Our starting design was a 70-residue minibinder with four helices, set against a PemK-like addiction module toxin from Lactobacillaceae. Every structure and binding effect described here was computed, and none was measured.

The target sequence: MRTNDLVSLYVSFVETNGGKSRPVLIRRVSEQKVEAFKITSQYEKKSAYIKQQYYPIQDWQSAGLKKPSWVDLGNIYRFPKAGLNFKEIGHLSKLDQNKISDFTLDLKSKRRGKGQKIIQQRSSKRKHKEFKNS

The starting design: NKEEAYELIELAMGDPEGMEEFLKETDDPEIASVLRKMISMADGFPDMDEYDELQEKLVKLLEELEEEEQ

Computed backbone of the complex, before any changes:
């Protein structure tokens, strides 16, 4: 299992004595952890705000997927490598690897900088307000 | 306003440190509850479907808060 592999991760449910599998895109494998993005075919019901972080896989058939699918690039999941239950699906095409890189840069450009400044300004106002009240 | 609130939420959703900072800033108990659950799921084996549902709930709560202000 390596970067840009698609795998199915298994999660067991104690209550039903069953489990469910979820396809993921492997981002990074370290000595102790696996980092991955979720893959889903359930794009249409997401809010418009969340849809912005979903990348439509172009070559989903060659990647081993059975239907059109999206990568959720807004959330990275970290799993312990030890005891991880997975099955290989395939590998992401070079086209999609390049497009994901571009999509990620564009997403970060749209969503950074301003939020950090707003948080810093609000924190400064709260500290000043607390000093004034105390 | 709406645009600033969405920018704060977008920053927080991908960064546990941002979520904690936003948690300190919010007075809304429902928003705080959702943020606490999302932060707790960053440790261990997160249920990816549950995390998605929490993110959608966060967006919905923000939109409802904006409607109340009108």
């Amino acid at each position: 299992m390596r970067t840009n592999d698609l795998v199915s991760l298994y999660v067991s449910f104690v209550e039903t004595n069953g489990g469910k599998s979820r396809p993921v895109l492997i981002r990074r494998v370290s000595e102790q952890k696996v980092e991955a993005f979720k893959i889903t075919s359930q794009y249409e019901k997401k809010s418009a705000y969340i849809k912005q972080q979903y990348y439509p896989i172009q070559d989903w058939q060659s990647a081993g997927l059975k239907k059109p699918s999206w990568v959720d690039l807004g959330n990275i999941y970290r799993f312990p490598k030890a005891g991880l239950n997975f099955k290989e699906i395939g590998h992401l095409s070079k086209l999609d690897q390049n497009k994901i890189s571009d999509f990620t840069l564009d997403l970060k450009s749209k969503r950074r900088g301003k939020g950090q400044k707003i948080i810093q300004q609000r924190s400064s106002k709260r500290k000043h307000k607390e000093f004034k009240n105390s | 306003n709406k645009e600033e609130a969405y920018e704060l939420i977008e920053l927080a959703m991908g960064d546990p440190e941002g979520m904690e900072e936003f948690l300190k800033e919010t007075d809304d108990p429902e928003i705080a509850s959702v943020l606490r659950k999302m932060i707790s799921m960053a440790d261990g084996f997160p249920d990816m479907d549950e995390y998605d549902e929490l993110q959608e709930k966060l967006v919905k709560l923000l939109e409802e808060l904006e409607e109340e202000e009108q």

The binder leaned mainly on its first and fourth helices. On helix 1, Tyr6, Glu10 and Met13 gathered around the target's Tyr49, while Leu8 and Leu11 lay along the target helix that carries Ile118 and Ile119. On helix 4, Met48 nestled among the target's Arg22, Val24, Lys38, Tyr77 and Phe79. Nearby, the binder's Asp49 and Asp52 formed salt bridges, and its Gln55 and Glu56 hydrogen-bonded to target Asn75 and Ser47, respectively. The loop leading into helix 4 also touched the target, through binder Phe45 and Pro46.

## Mutant 1: I9L, E10D

Together, I9L and E10D in helix 1 were predicted to strengthen binding. Ile9 had made no lasting contact, whereas Leu9 rested against the target's Tyr49. Asp10 kept the glutamate's hydrogen bond to that tyrosine, added one through its backbone, and formed a salt bridge with target Arg111. Moving a branch point and shortening an acid may each have improved the fit, though their effects could not be separated. This mutant became the working design.

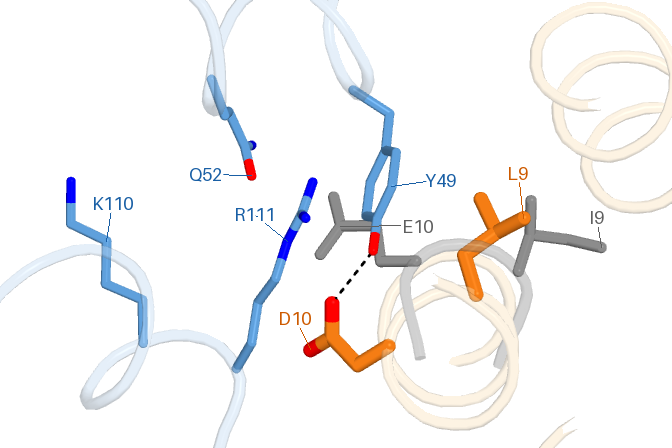
I9L and E10D beside target Tyr49 and Arg111, with old side chains in gray, new ones in orange and target residues in blue. These views use one predicted model apiece and draw its polar contacts as dashes; the text follows the consensus of the predictions, so the two can differ.

## Mutant 2: D47V, Q55R

With D47V in the loop and Q55R in helix 4, predicted affinity was far lower. Asp47 had touched the target's Phe13, and Gln55 had hydrogen-bonded to its Asn75. The mutant could not be placed reliably on the target, so there were no new contacts to inspect. A long, charged arginine may have suited the site less than a neutral amide, but the valine could also have been responsible. Neither was kept.

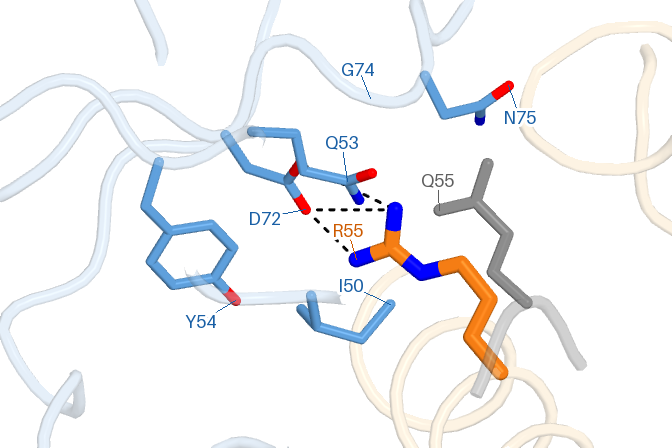
Q55R among target Ile50, Gln53, Tyr54 and Asn75.

## Mutant 3: L11M, M13F, F45L, P46T

The combination of L11M, M13F, F45L and P46T was expected to enhance affinity. On helix 1, Met11 kept the leucine's contacts with target Gly115 and Ile119 and also reached Gln116. Phe13 lay against target Tyr49 and Ile50, as the methionine had, and added Arg111. An aromatic ring offers a broad face to both tyrosine and arginine, which may have helped.

In the loop, Leu45 met target Tyr77, where Phe45 had met Phe79 and Pro80. Thr46 gave up the proline's contact with Tyr77 and only grazed the target. All four mutations went forward.

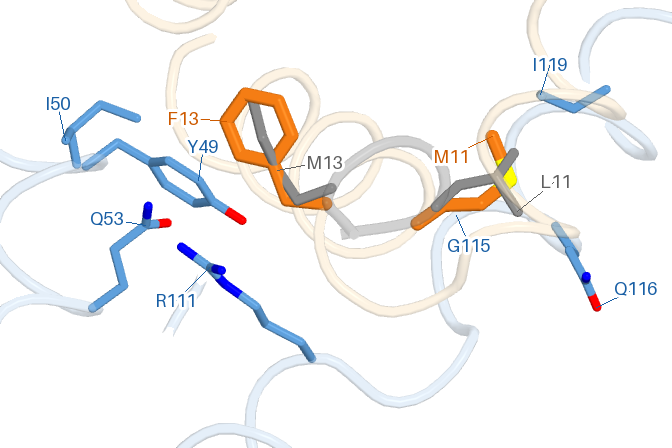
M13F and L11M with target Tyr49, Ile50, Arg111, Gln116 and Ile119.

## Mutant 4: F22A, A42F, D47L, E56F

Next came F22A, A42F, D47L and E56F, which were predicted to weaken binding greatly. No trustworthy placement emerged, so only the old contacts offered clues. Glu56 had hydrogen-bonded to both the backbone and side chain of target Ser47, something a phenyl ring cannot do. Phe22 had leaned on target Ile119, Asp47 had touched target Phe13, and Ala42 had brushed target Arg78. Any of these changes could have mattered, and the set was dropped.

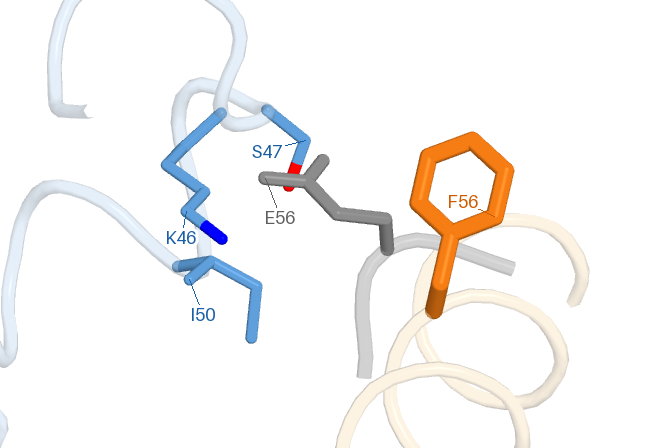
E56F beside target Lys46, Ser47 and Ile50.

## Mutant 5: L9F, E69T

Pairing L9F with E69T was expected to reduce affinity sharply. Leu9 had held target Tyr49 through side-chain contact and a backbone hydrogen bond, but the binder shifted and Phe9 lay against target Lys108. At the end of helix 4, Glu69's salt bridge to target Arg122 gave way to a threonine contact with Gln121. Binder Tyr6 also lost Tyr49, suggesting that the new ring may have been too bulky for that cluster. The working design stayed as it was.

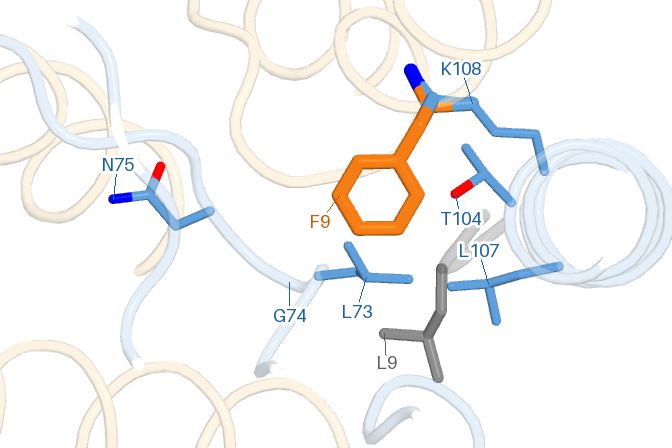
L9F near target Leu107 and Lys108, with the old binder laid onto the new pose.

## Mutant 6: E4T, P16K

Predicted affinity was higher with E4T and P16K. On helix 1, Glu4 had skimmed target Ile118 and Arg122, and Thr4 skimmed only Arg122. Position 16, in helix 2, had no stable contact as either proline or lysine, and binder Asp47 lost its touch on target Phe13. The contacts did not explain the gain, but both mutations joined the working design.

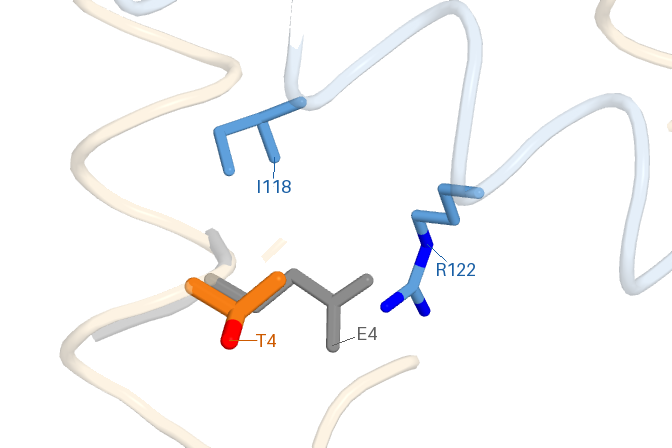
E4T near target Ile118 and Arg122.

## Mutant 7: Y6F, L45K, Y51R, D52A

Y6F, L45K, Y51R and D52A were together predicted to weaken binding severely. Leu45 had rested on target Tyr77 and paired backbone to backbone with Arg78; in the shifted complex, Lys45 met target Val14 instead. Ala52 could not keep the aspartate's salt bridges to target Lys38 and Lys46, and Phe6 lost target Tyr49, although Arg51 gained a hydrogen bond to target Asn75. Adding positive charge while removing an acid plausibly suited this basic surface poorly. None of the four was retained.

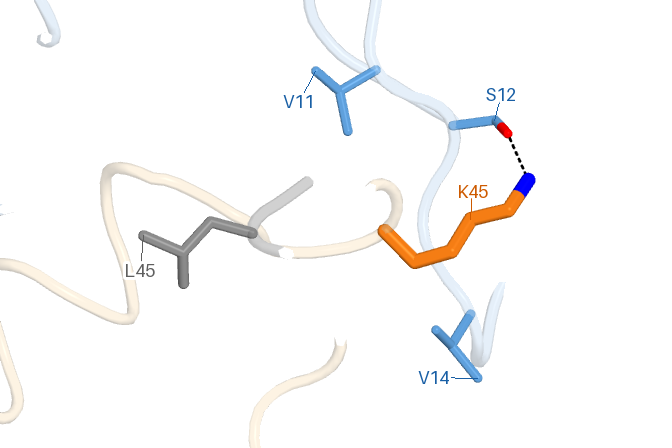
L45K near target Val11, Ser12 and Val14, with the old binder laid onto the new pose.

## Mutant 8: M11L, F13M

M11L and F13M restored two starting residues, and predicted affinity was lower. Leu11 no longer reached target Gln116. Met13 still touched target Tyr49 and Arg111, even adding a backbone hydrogen bond to the arginine, but it lost Ile50. This reversal suggested that the helix 1 pair had contributed to mutant 3's gain, without showing which member mattered more. Met11 and Phe13 stayed.

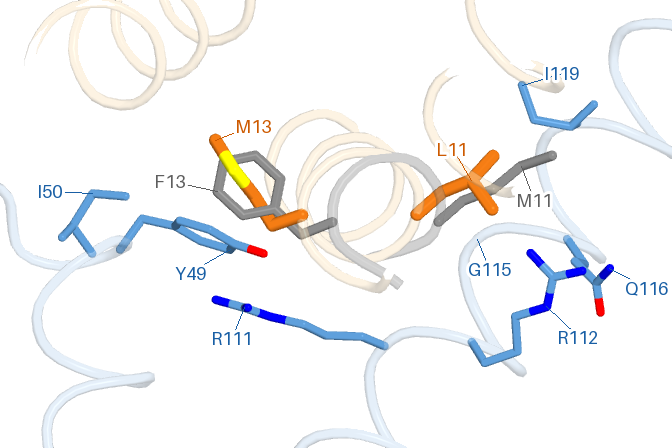
F13M and M11L with target Tyr49, Ile50, Arg111 and Gln116.

## Mutant 9: Y6M, K24R, Y51F, E69M

The set Y6M, K24R, Y51F and E69M was expected to reduce affinity. Met6 touched target Tyr49 as the tyrosine had, and Phe51 kept target Asn75 while adding Tyr77. Position 24 remained out of steady contact, and Met69 lost the glutamate's faint touch on target Arg122. Elsewhere, binder Gln55 lost its hydrogen bond to Asn75. That may have outweighed the added contacts, but the cause was unclear, and the mutant was set aside.

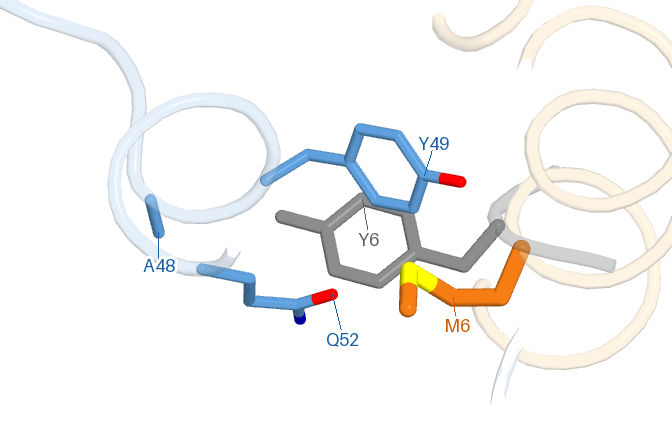
Y6M beside target Ala48, Tyr49 and Gln52.

## Mutant 10: L8K, F13G

Two mutations in helix 1, L8K and F13G, were predicted to weaken binding. Leu8 had sat against target Ile118 and Ile119, and Phe13 against target Tyr49, Ile50 and Arg111. Neither replacement held a contact, and the binder moved. Lysine is a poor partner for isoleucines, while glycine removes the ring and tends to loosen a helix, so both probably cost something. They were not carried forward.

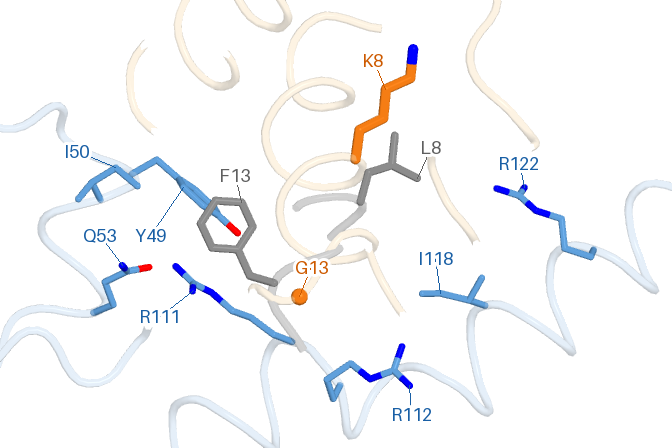
F13G and L8K with target Tyr49, Ile50, Arg111 and Ile118.

## Mutant 11: D10V, L65Y

For D10V with L65Y, predicted affinity was much lower. Val10 touched target Tyr49 and Ile118, but the aspartate's hydrogen bonds to Tyr49 and its contact with Arg111 were gone. Binder Met11 also lost target Gly115, and binder Phe13 lost Arg111. Position 65, in helix 4, had no regular partner before or after. The missing acid was therefore the likelier cause, though the tyrosine could have affected the binder's fold. Both were discarded.

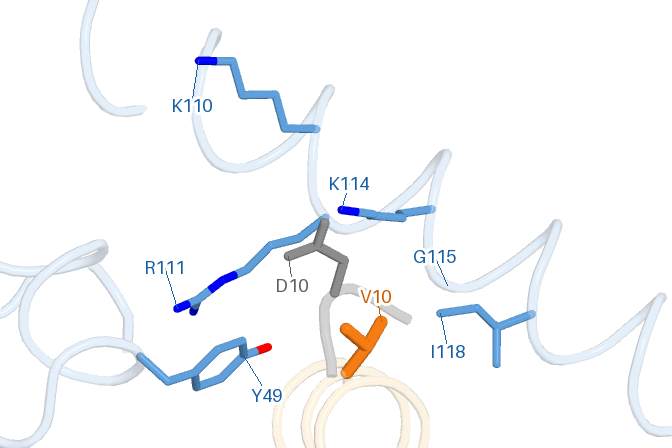
D10V among target Tyr49, Arg111, Lys114 and Ile118.

## Mutant 12: Y6G, F13Y

Y6G and F13Y were expected to reduce affinity by a large margin. Gly6 retained only a trace of the tyrosine's contact with target Tyr49. As the binder shifted, Tyr13 kept target Arg111 but traded Tyr49 and Ile50 for Gln53 and a hydrogen bond to the backbone of Gly74. Binder Leu9 and Leu45 lost their backbone hydrogen bonds too. Removing one ring and making another more polar may have loosened the grip on Tyr49. The working design was unchanged.

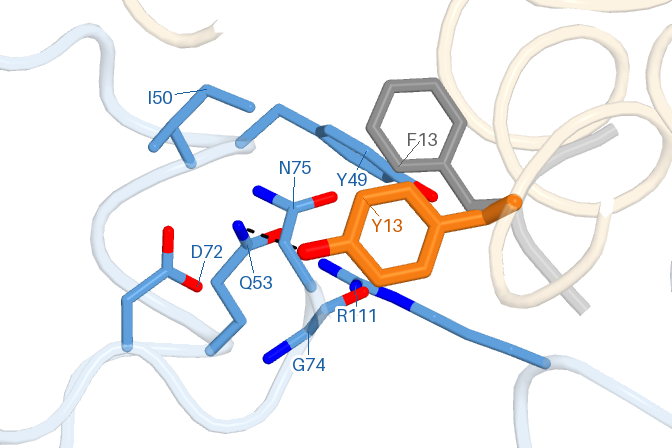
F13Y with target Tyr49, Ile50, Gln53, Gly74 and Arg111.

## Mutant 13: L9V, E25S, D27Q, Q55N

Combining L9V, E25S, D27Q and Q55N was predicted to weaken binding drastically, and no dependable arrangement of the complex was found. Beforehand, Leu9 had engaged target Tyr49, Glu25 had touched target Ser123, and Gln55 had hydrogen-bonded to target Asn75, while Asp27 had no steady partner. The shorter valine and asparagine may have lacked the necessary reach, but that remained a guess. All four were left behind.

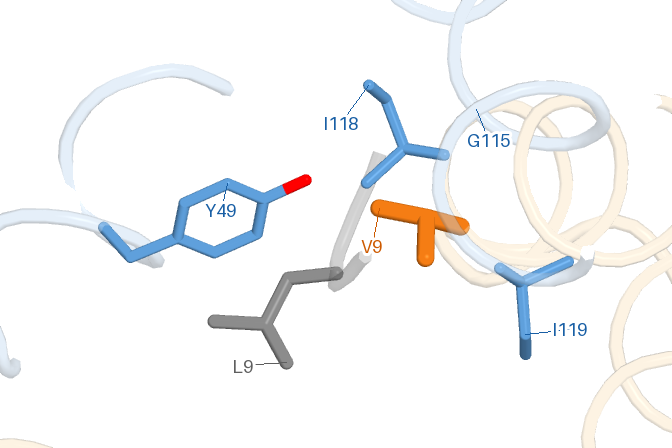
L9V with target Tyr49, Gly115, Ile118 and Ile119, the mutant laid onto the earlier design's pose.

## Mutant 14: E21I, G44N

The pair E21I and G44N was expected to enhance affinity. In helix 2, Glu21 had hardly reached target Ile119, whereas Ile21 settled against it. In the loop, Asn44 lightly brushed target Lys33 and Arg78, where glycine had made no lasting contact. Giving Ile119 a hydrophobic neighbor in place of a charge was a plausible explanation, although neither mutation was tested alone. Both entered the working design.

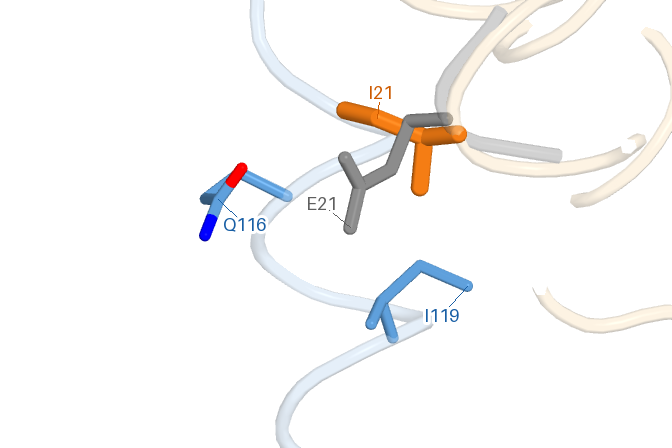
E21I beside target Gln116 and Ile119.

## Mutant 15: P29E, E50A

P29E in helix 3 and E50A in helix 4 left predicted affinity essentially unchanged. Neither position engaged the target before or after, which fitted that result. Binder Glu25 lost its salt bridge to target Arg126 at no evident cost. The mutations were not adopted.

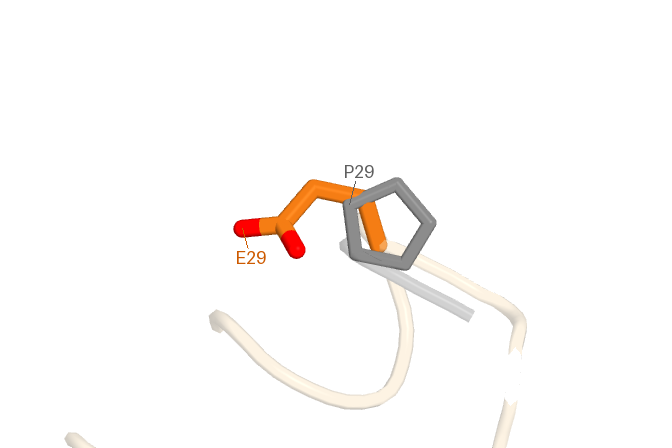
P29E, with no target residue close enough to be drawn.

## Mutant 16: L45V, M48Y

With L45V and M48Y, predicted affinity was lower. Leu45 had spanned target Asn75, Ile76 and Tyr77 and hydrogen-bonded to the backbone of Arg78, but Val45 kept only Tyr77. Tyr48 touched the same target residues as Met48, though a rigid ring may have fitted them less comfortably. Binder Ile21 also lost target Ile119. A few new contacts elsewhere apparently did not compensate, and neither mutation was kept.

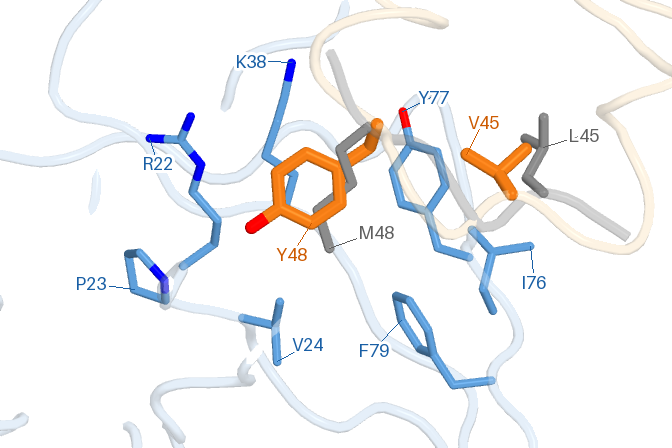
M48Y and L45V among target Arg22, Val24, Lys38, Ile76, Tyr77 and Phe79.

## The resulting design and the target's preferences

The best design overall was mutant 14, which carried E4T, I9L, E10D, L11M, M13F, P16K, E21I, G44N, F45L and P46T. Its predicted affinity was far higher than the starting design's, and its interface was modelled with confidence.

Its sequence: NKETAYELLDMAFGDKEGMEIFLKETDDPEIASVLRKMISMADNLTDMDEYDELQEKLVKLLEELEEEEQ

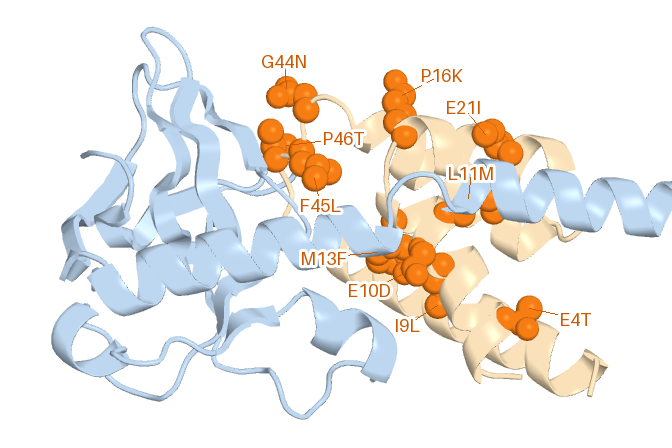
The whole final complex, with the target in pale blue, the binder in pale orange and side chains that differ from the start as orange spheres.

So what did this target want? On helix 1, the predictions favored a close-fitting cluster around target Tyr49: tyrosine at binder position 6, leucine at 9 and phenylalanine at 13. Aspartate at 10 completed it, with hydrogen bonds to Tyr49 and salt bridges to target Arg111 and Lys114. Beside this cluster, hydrophobic side chains at binder positions 8, 11 and 21 covered the target's Ile118 and Ile119.

Along the loop and helix 4, the favored binder had Leu45 against target Tyr77, its backbone paired with Arg78, and a flexible Met48 against the target's strands. Its Asp49 and Asp52 answered the target's Lys20, Arg22, Lys38 and Lys46, while its Gln55 and Glu56 supplied hydrogen bonds to target Asn75 and Ser47.

Because mutations always came in groups, the warnings for single positions remained inferences. The predictions disfavored mutants with glycine at 6 or 13, tyrosine at 13 or 48, phenylalanine or valine at 9, lysine at 8 or 45, or valine at 45. They also went against every mutant that replaced Gln55 or removed the acid at binder position 10, 52 or 56.